# Shaping a nanobody against the carrier domain of LepA

An asparagine near the end of a helix stands out on the carrier domain of LepA, a hybrid PKS-NRPS synthetase from Aspergillus flavus. Its amide can both donate and accept hydrogen bonds, and all three binding loops (CDRs) of the starting nanobody reach it. Every structure and outcome here is computed, and none has been checked by experiment.

Target: EALSLAEGELRLVWQDVLQQTAQTGRIDSRTDFFMAGGNSLLLVKLQGAIKNAYGLSIALKDLYRCSTLGRMATLIDAEK

Starting nanobody: QVQLQESGGGLVQSGGSLRLSCAASRNDVRFAIMGWYRQAPGNQRELVASIRKFGKAEYVDSVKGRFTISRDIAENTVYLQMNSLNPEDTAVYYCKGTRSDWGGNIDYWGKGTQVTVSS

A model of the two together, with the target as the first chain:
Amino acid sequence: EALSLAEGELRLVWQDVLQQTAQTGRIDSRTDFFMAGGNSLLLVKLQGAIKNAYGLSIALKDLYRCSTLGRMATLIDAEK
Amino acid sequence: QVQLQESGGGLVQSGGSLRLSCAASRNDVRFAIMGWYRQAPGNQRELVASIRKFGKAEYVDSVKGRFTISRDIAENTVYLQMNSLNPEDTAVYYCKGTRSDWGGNIDYWGKGTQVTVSS
């Protein structure tokens, strides 16, 4: 299943933050950041990476709530 | 270490166009923000245009409608299309790349390319 444009863009940000700690499997729309090797410290790094890549300041609580690639991408699109 | 290299500068007559390019020496260093700055003699270096990886481009007012910044994320390259040039655009143009790192941002600068607009 192909990722949306928003999901594809966000996946690149996730990959940068997770570096090579992600599981060997693909990151798809249903992948949860914390199941892919993320943790609370990396979520803070992700928040900063999102600000740099998109220019958006998204609260950590919202990133926790929307922690899958698909839901987080939707959250980001809504904040644009 | 990653280095940024500008190209495309030169001498052009007023009303002309130039296209600046800036490429990173390595593709494994990814920038969240890339941009162009310029410095004319006697002035401070000023932002001309910047573009985030996934955000809108931003421009200083004096170049809006005449300059267009774009980037090729896959080639780790940023461009500045400069149309309707006038002598006030004469400056050394610098490429800047910003990467996100643990604990903050890291900025990288190119060496600059001269743009000279004759009347």

Numbering is sequential along each chain, rather than by an antibody scheme, making this asparagine the target's Asn52. Mutations always belong to the nanobody, and each candidate is built on and compared with the running best.

## 1. Positions 30 and 52

With leucine in place of Arg30 and lysine in place of Arg52, the candidate is expected to be a weaker binder. No reliable pose emerges. Arg30 had no steady contact, whereas Arg52 in CDR2 hydrogen-bonded to the target's backbone at Lys51 and Asn52, making it the likelier loss.

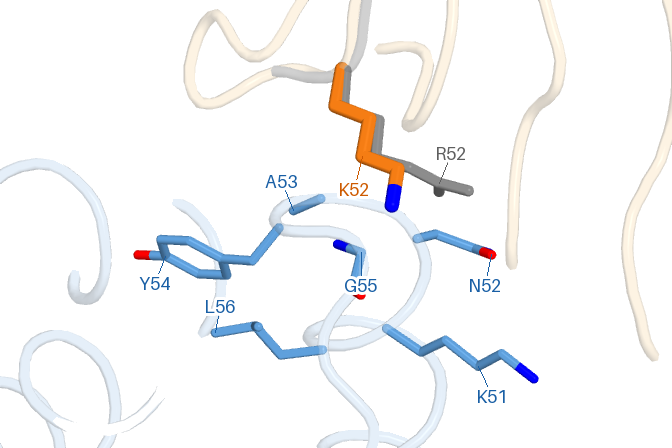
Lysine in place of Arg52, overlaid on the earlier pose near the target's Lys51 and Asn52, with the old side chain gray, the new one orange and target residues blue. Each close-up shows one of several predicted models, with close polar atoms joined by dashes; the text counts only contacts that most of the models share.

## 2. Position 55

Phenylalanine in place of Gly55 is expected to give a weaker binder, and its placement is uncertain. The glycine made a backbone hydrogen bond with the target's Ala53; a bulky ring may crowd this CDR2 turn.

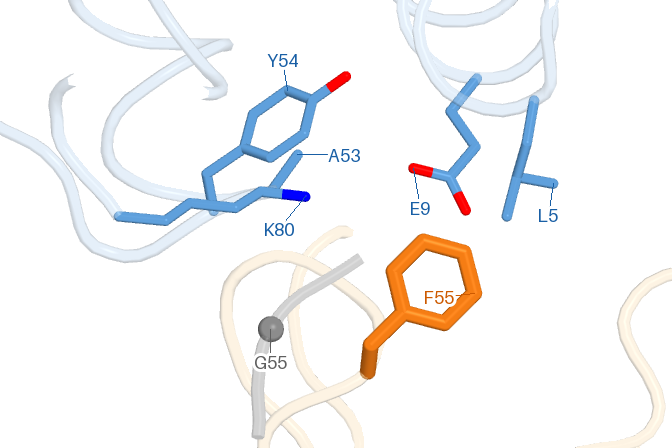
Phenylalanine in place of Gly55, overlaid on the earlier pose near the target's Ala53 and Tyr54.

## 3. Positions 52, 54 and 102

Lysine in place of Arg52, isoleucine in place of Phe54 and glutamine in place of Trp102 make for a weaker predicted binder, without a dependable pose. Phe54 lay against the target's Glu9, Val13, Ala53 and Tyr54, and Trp102 against its Leu41 and Lys45. Both rings go along with the arginine, so the cause is unresolved.

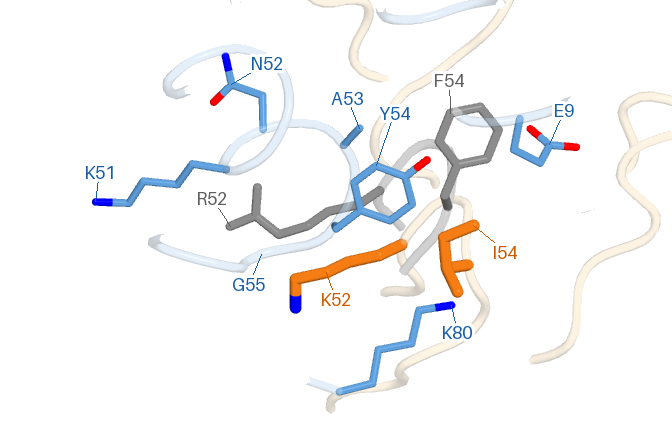
Isoleucine in place of Phe54 and lysine in place of Arg52, near the target's Glu9, Asn52 and Tyr54.

## 4. Positions 32 and 101

Glycine in place of Ala32, with leucine in place of Asp101, is expected to yield a much stronger binder. Both new residues only graze the target, but CDR3 rearranges: Arg99 gains a salt bridge to the target's Asp16, and Ser100 trades its hydrogen bond to the target's Asn52 for one to the Lys45 backbone. Gly55 loses its backbone bond. Removing an acid may ease the approach to Asp16, though neither mutation is isolated. Both enter the running best.

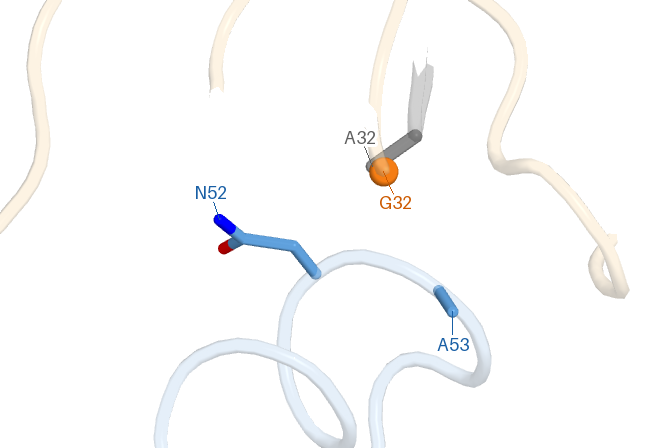
Glycine in place of Ala32, beside the target's Asn52 and Ala53.

## 5. Positions 28 and 105

Given arginine in place of Asp28 and proline in place of Asn105, the nanobody is expected to be a much weaker binder and finds no convincing pose. Asp28 only brushed the target's Asp16, but Asn105 hydrogen-bonded to the target's Asn52, which proline's side chain cannot do.

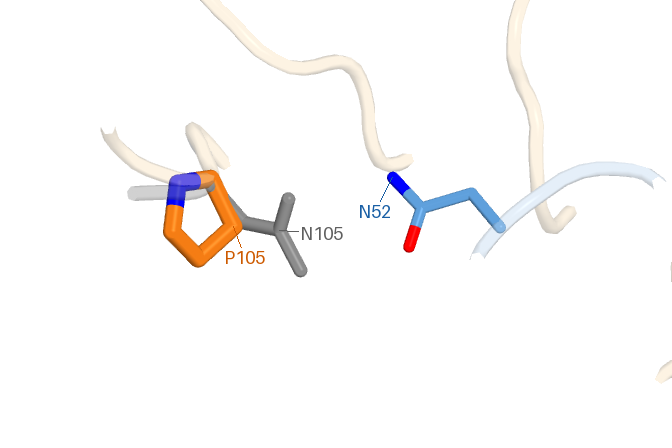
Proline in place of Asn105, overlaid on the earlier pose beside the target's Asn52.

## 6. Positions 52, 53 and 55

This candidate has tyrosine in place of Arg52, arginine in place of Lys53 and aspartate in place of Gly55. A much weaker binder is expected, with no trustworthy pose. All three residues bordered the target's Ala53, and losing Arg52's hydrogen bonds is one plausible cause.

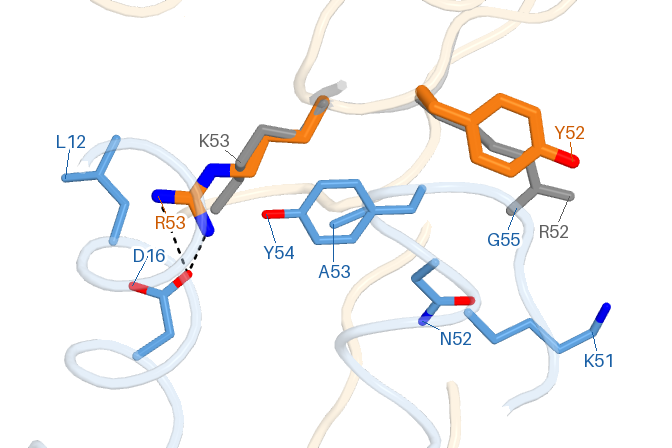
Tyrosine in place of Arg52 and arginine in place of Lys53, near the target's Lys51, Asn52 and Ala53.

## 7. Position 52

Lysine in place of Arg52, on its own, is expected to make a much weaker binder. The pose becomes unreliable although the charge is preserved. Arginine's flat guanidinium group probably matters: it can span the backbone carbonyls of the target's Lys51 and Asn52 more readily than lysine's amine.

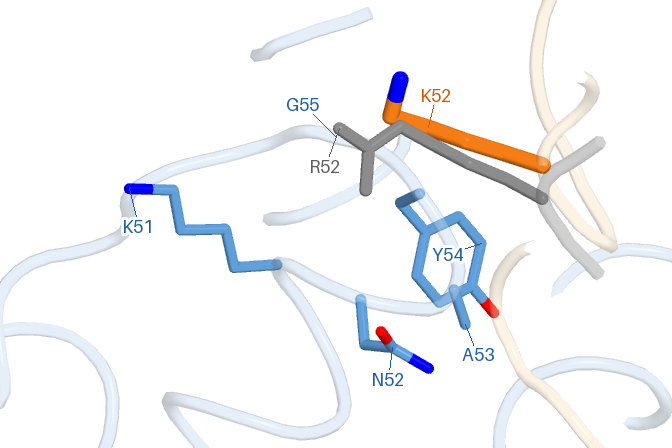
Lysine in place of Arg52, facing the target's Lys51 through Gly55.

## 8. Positions 32 and 100

Alanine in place of both Gly32 and Ser100 gives what is expected to be a much weaker binder, lacking a clear pose. The starting design accommodated Ala32, so suspicion falls on losing the Ser100 hydroxyl, which bonded to the target's backbone at Lys45 and Ala49.

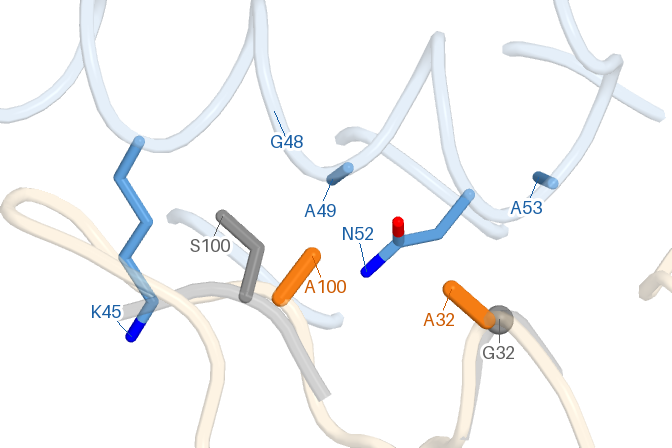
Alanine in place of Ser100 and Gly32, overlaid on the earlier pose near the target's Lys45, Ala49 and Asn52.

## 9. Positions 54, 99 and 100

For arginine in place of Phe54, asparagine in place of Arg99 and leucine in place of Ser100, the prediction is a much weaker binder. No pose is secure. Aromatic packing, the salt bridge to the target's Asp16 and the serine hydroxyl all disappear together.

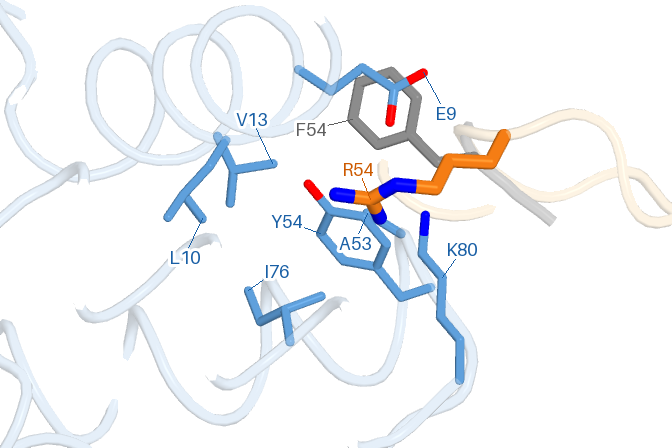
Arginine in place of Phe54, overlaid on the earlier pose near the target's Glu9, Val13 and Tyr54.

## 10. Position 53

With leucine in place of Lys53, the nanobody is expected to be a much stronger binder. Either side chain rests on the target's Ala53, and Arg30 gains packing on the target's Leu12. These small differences hardly explain the gain, although a nonpolar neighbor may suit alanine's methyl group. Leu53 joins the running best.

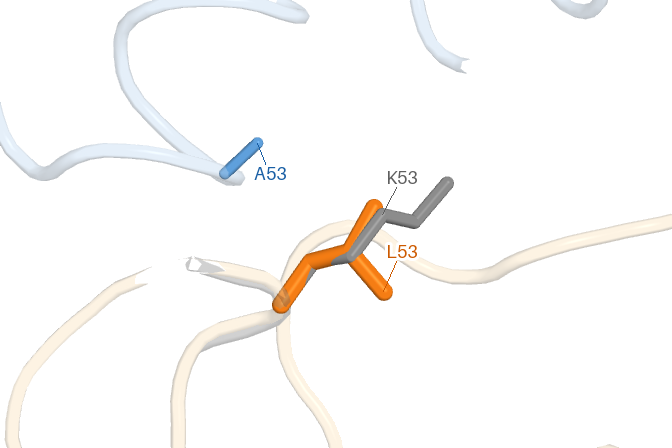
Leucine in place of Lys53, against the target's Ala53.

## 11. Positions 28 and 32

Glutamate in place of Asp28 and valine in place of Gly32 are expected to produce a weaker binder. Valine sits more fully against the target's Asn52 and Ala53, but position 28 loses a backbone hydrogen bond to the target's Gln19. Phe54 also leaves the target's Val13, and Ser100 switches from the target's Lys45 to Asn52. The added packing apparently does not compensate.

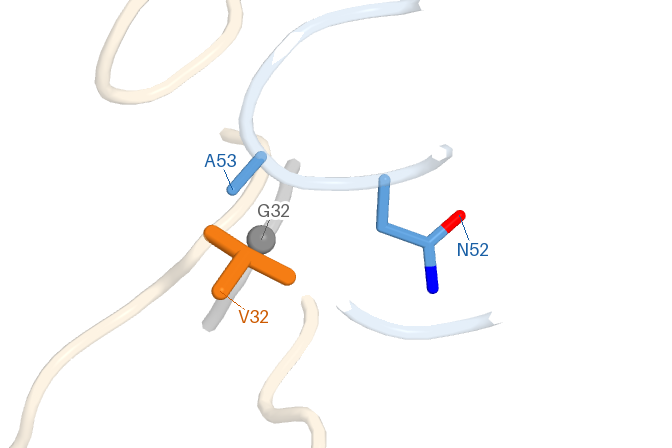
Valine in place of Gly32, beside the target's Asn52 and Ala53.

## 12. Positions 33, 100 and 103

Combining valine in place of Ile33, valine in place of Ser100 and aspartate in place of Gly103 gives a weaker expected binder. Val33 scarcely reaches the target's Asn52, and Asp103 only skims its Lys45. Val100 fits against the target's Gly48, Ala49 and Asn52 but lacks serine's hydrogen bonds. Trp102 loses its packing while CDR3 gains contacts with the target's Asp16.

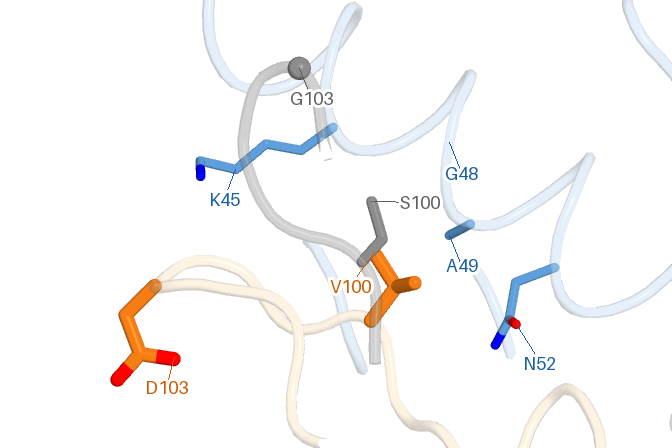
Valine in place of Ser100 and aspartate in place of Gly103, near the target's Lys45, Gly48 and Ala49.

## 13. Positions 32, 33 and 100

Here arginine in place of Gly32 accompanies threonine in place of Ile33 and tyrosine in place of Ser100. The result is expected to be a much weaker binder, with no credible pose. Large residues now occupy two snug positions near the target's Asn52, suggesting crowding, and isoleucine's contact there may suffer too.

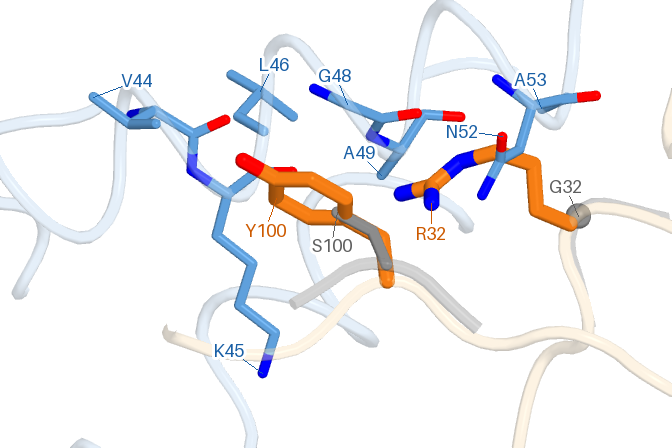
Tyrosine in place of Ser100 and arginine in place of Gly32, overlaid on the earlier pose near the target's Ala49 and Asn52.

## 14. Positions 30, 32 and 103

Lysine in place of Arg30, alanine in place of Gly32 and isoleucine in place of Gly103 are expected to give a stronger binder. Position 30 gives up its salt bridge to the target's Asp16 and its hold on Leu12, while Ile103 makes only glancing contact. However, Ala32 nestles against the target's Asn52 and Ala53, Ser100 bonds to that asparagine, and Leu101 and Trp102 settle on the target's Asp16 and Gln19. Candidate 11 shared several of these shifts, so contacts explain the gain only partly. All three mutations enter the running best.

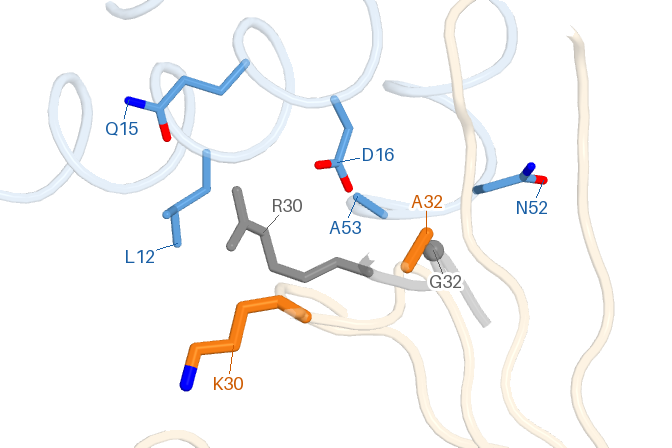
Lysine in place of Arg30 and alanine in place of Gly32, near the target's Leu12, Asp16 and Asn52.

## 15. Positions 53, 100 and 101

With isoleucine in place of Leu53, leucine in place of Ser100 and asparagine in place of Leu101, a much weaker binder is expected. The pose is doubtful. The original residues engaged the target's Ala53, Asn52 and Asp16, respectively, and any of these contacts could be disturbed.

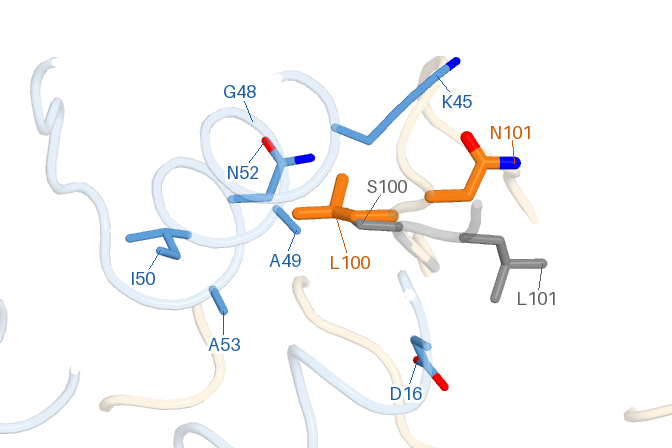
Leucine in place of Ser100 and asparagine in place of Leu101, overlaid on the earlier pose near the target's Asp16, Ala49 and Asn52.

## 16. Positions 33, 53 and 102

Serine in place of Ile33, valine in place of Leu53 and leucine in place of Trp102 amount to a much weaker predicted binder, with no settled pose. Each side chain shrinks, plausibly thinning the packing on the target's Asn52, Ala53 and Gln19.

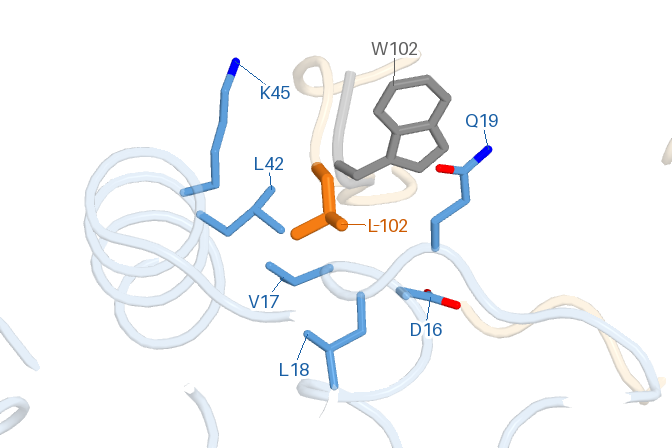
Leucine in place of Trp102, overlaid on the earlier pose near the target's Gln19 and Lys45.

## 17. Positions 52 and 102

Pairing lysine in place of Arg52 with tyrosine in place of Trp102 is expected to give a much weaker binder. No firm pose results. Lysine alone had this effect earlier, so little can be concluded about tyrosine replacing tryptophan against the target's Gln19.

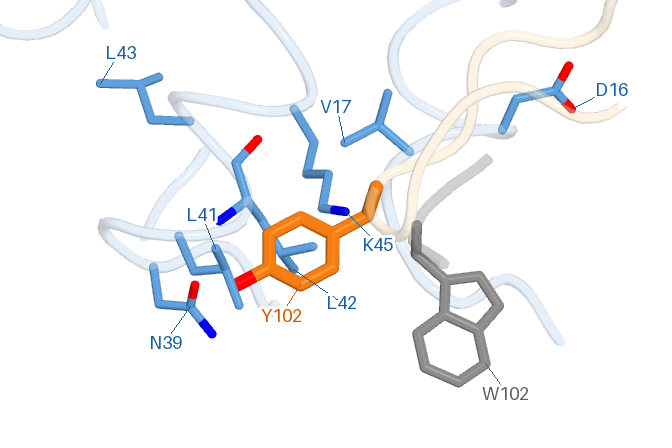
Tyrosine in place of Trp102, overlaid on the earlier pose near the target's Leu41 and Lys45.

## 18. Position 100

Tyrosine in place of Ser100 leaves the nanobody a much weaker expected binder, without a reliable pose. Serine lay against the target's Ala49 and hydrogen-bonded to its Asn52. Tyrosine retains a hydroxyl, but on a ring probably too large for this space.

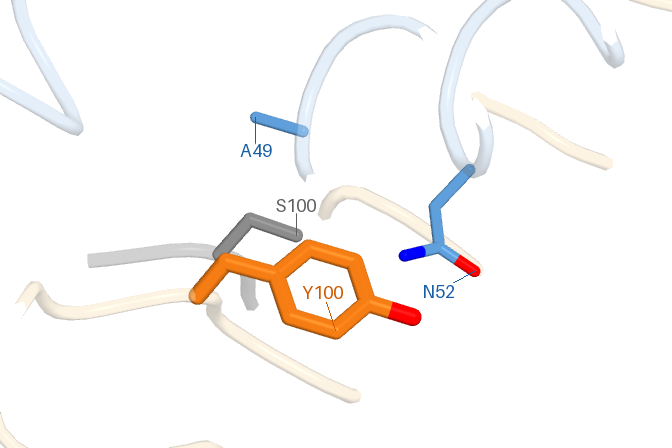
Tyrosine in place of Ser100, beside the target's Ala49 and Asn52.

## What the target asks of a binder

Candidate 14 is the best overall, with a confidently modelled interface, and is expected to be a much stronger binder than the start. It differs by Lys30, Leu53, Leu101 and Ile103.

Final nanobody: QVQLQESGGGLVQSGGSLRLSCAASRNDVKFAIMGWYRQAPGNQRELVASIRLFGKAEYVDSVKGRFTISRDIAENTVYLQMNSLNPEDTAVYYCKGTRSLWIGNIDYWGKGTQVTVSS

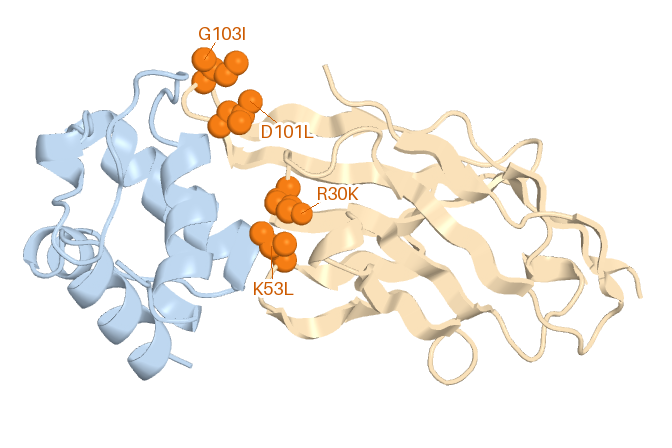
The final complex, with the target pale blue, the nanobody pale orange and side chains that differ from the start as orange spheres.

The predictions favor surrounding the target's Asn52, with the nanobody's Arg52 bonding to its backbone, Ser100 and Asn105 supplying further hydrogen bonds, and a small residue at 32 packing alongside Ile33. They also favor nonpolar Leu53 and aromatic Phe54 around the target's Ala53 and Tyr54. At the other edge, Arg99 pairs with the target's Asp16, while Leu101 and Trp102 supply nonpolar packing.

Single mutations give the firmest evidence, supporting arginine at 52, leucine at 53, glycine at 55 and serine at 100; the other preferences rest on contacts and combined changes. Above all, the predictions argue against lysine at 52 and bulky rings at 55 or 100.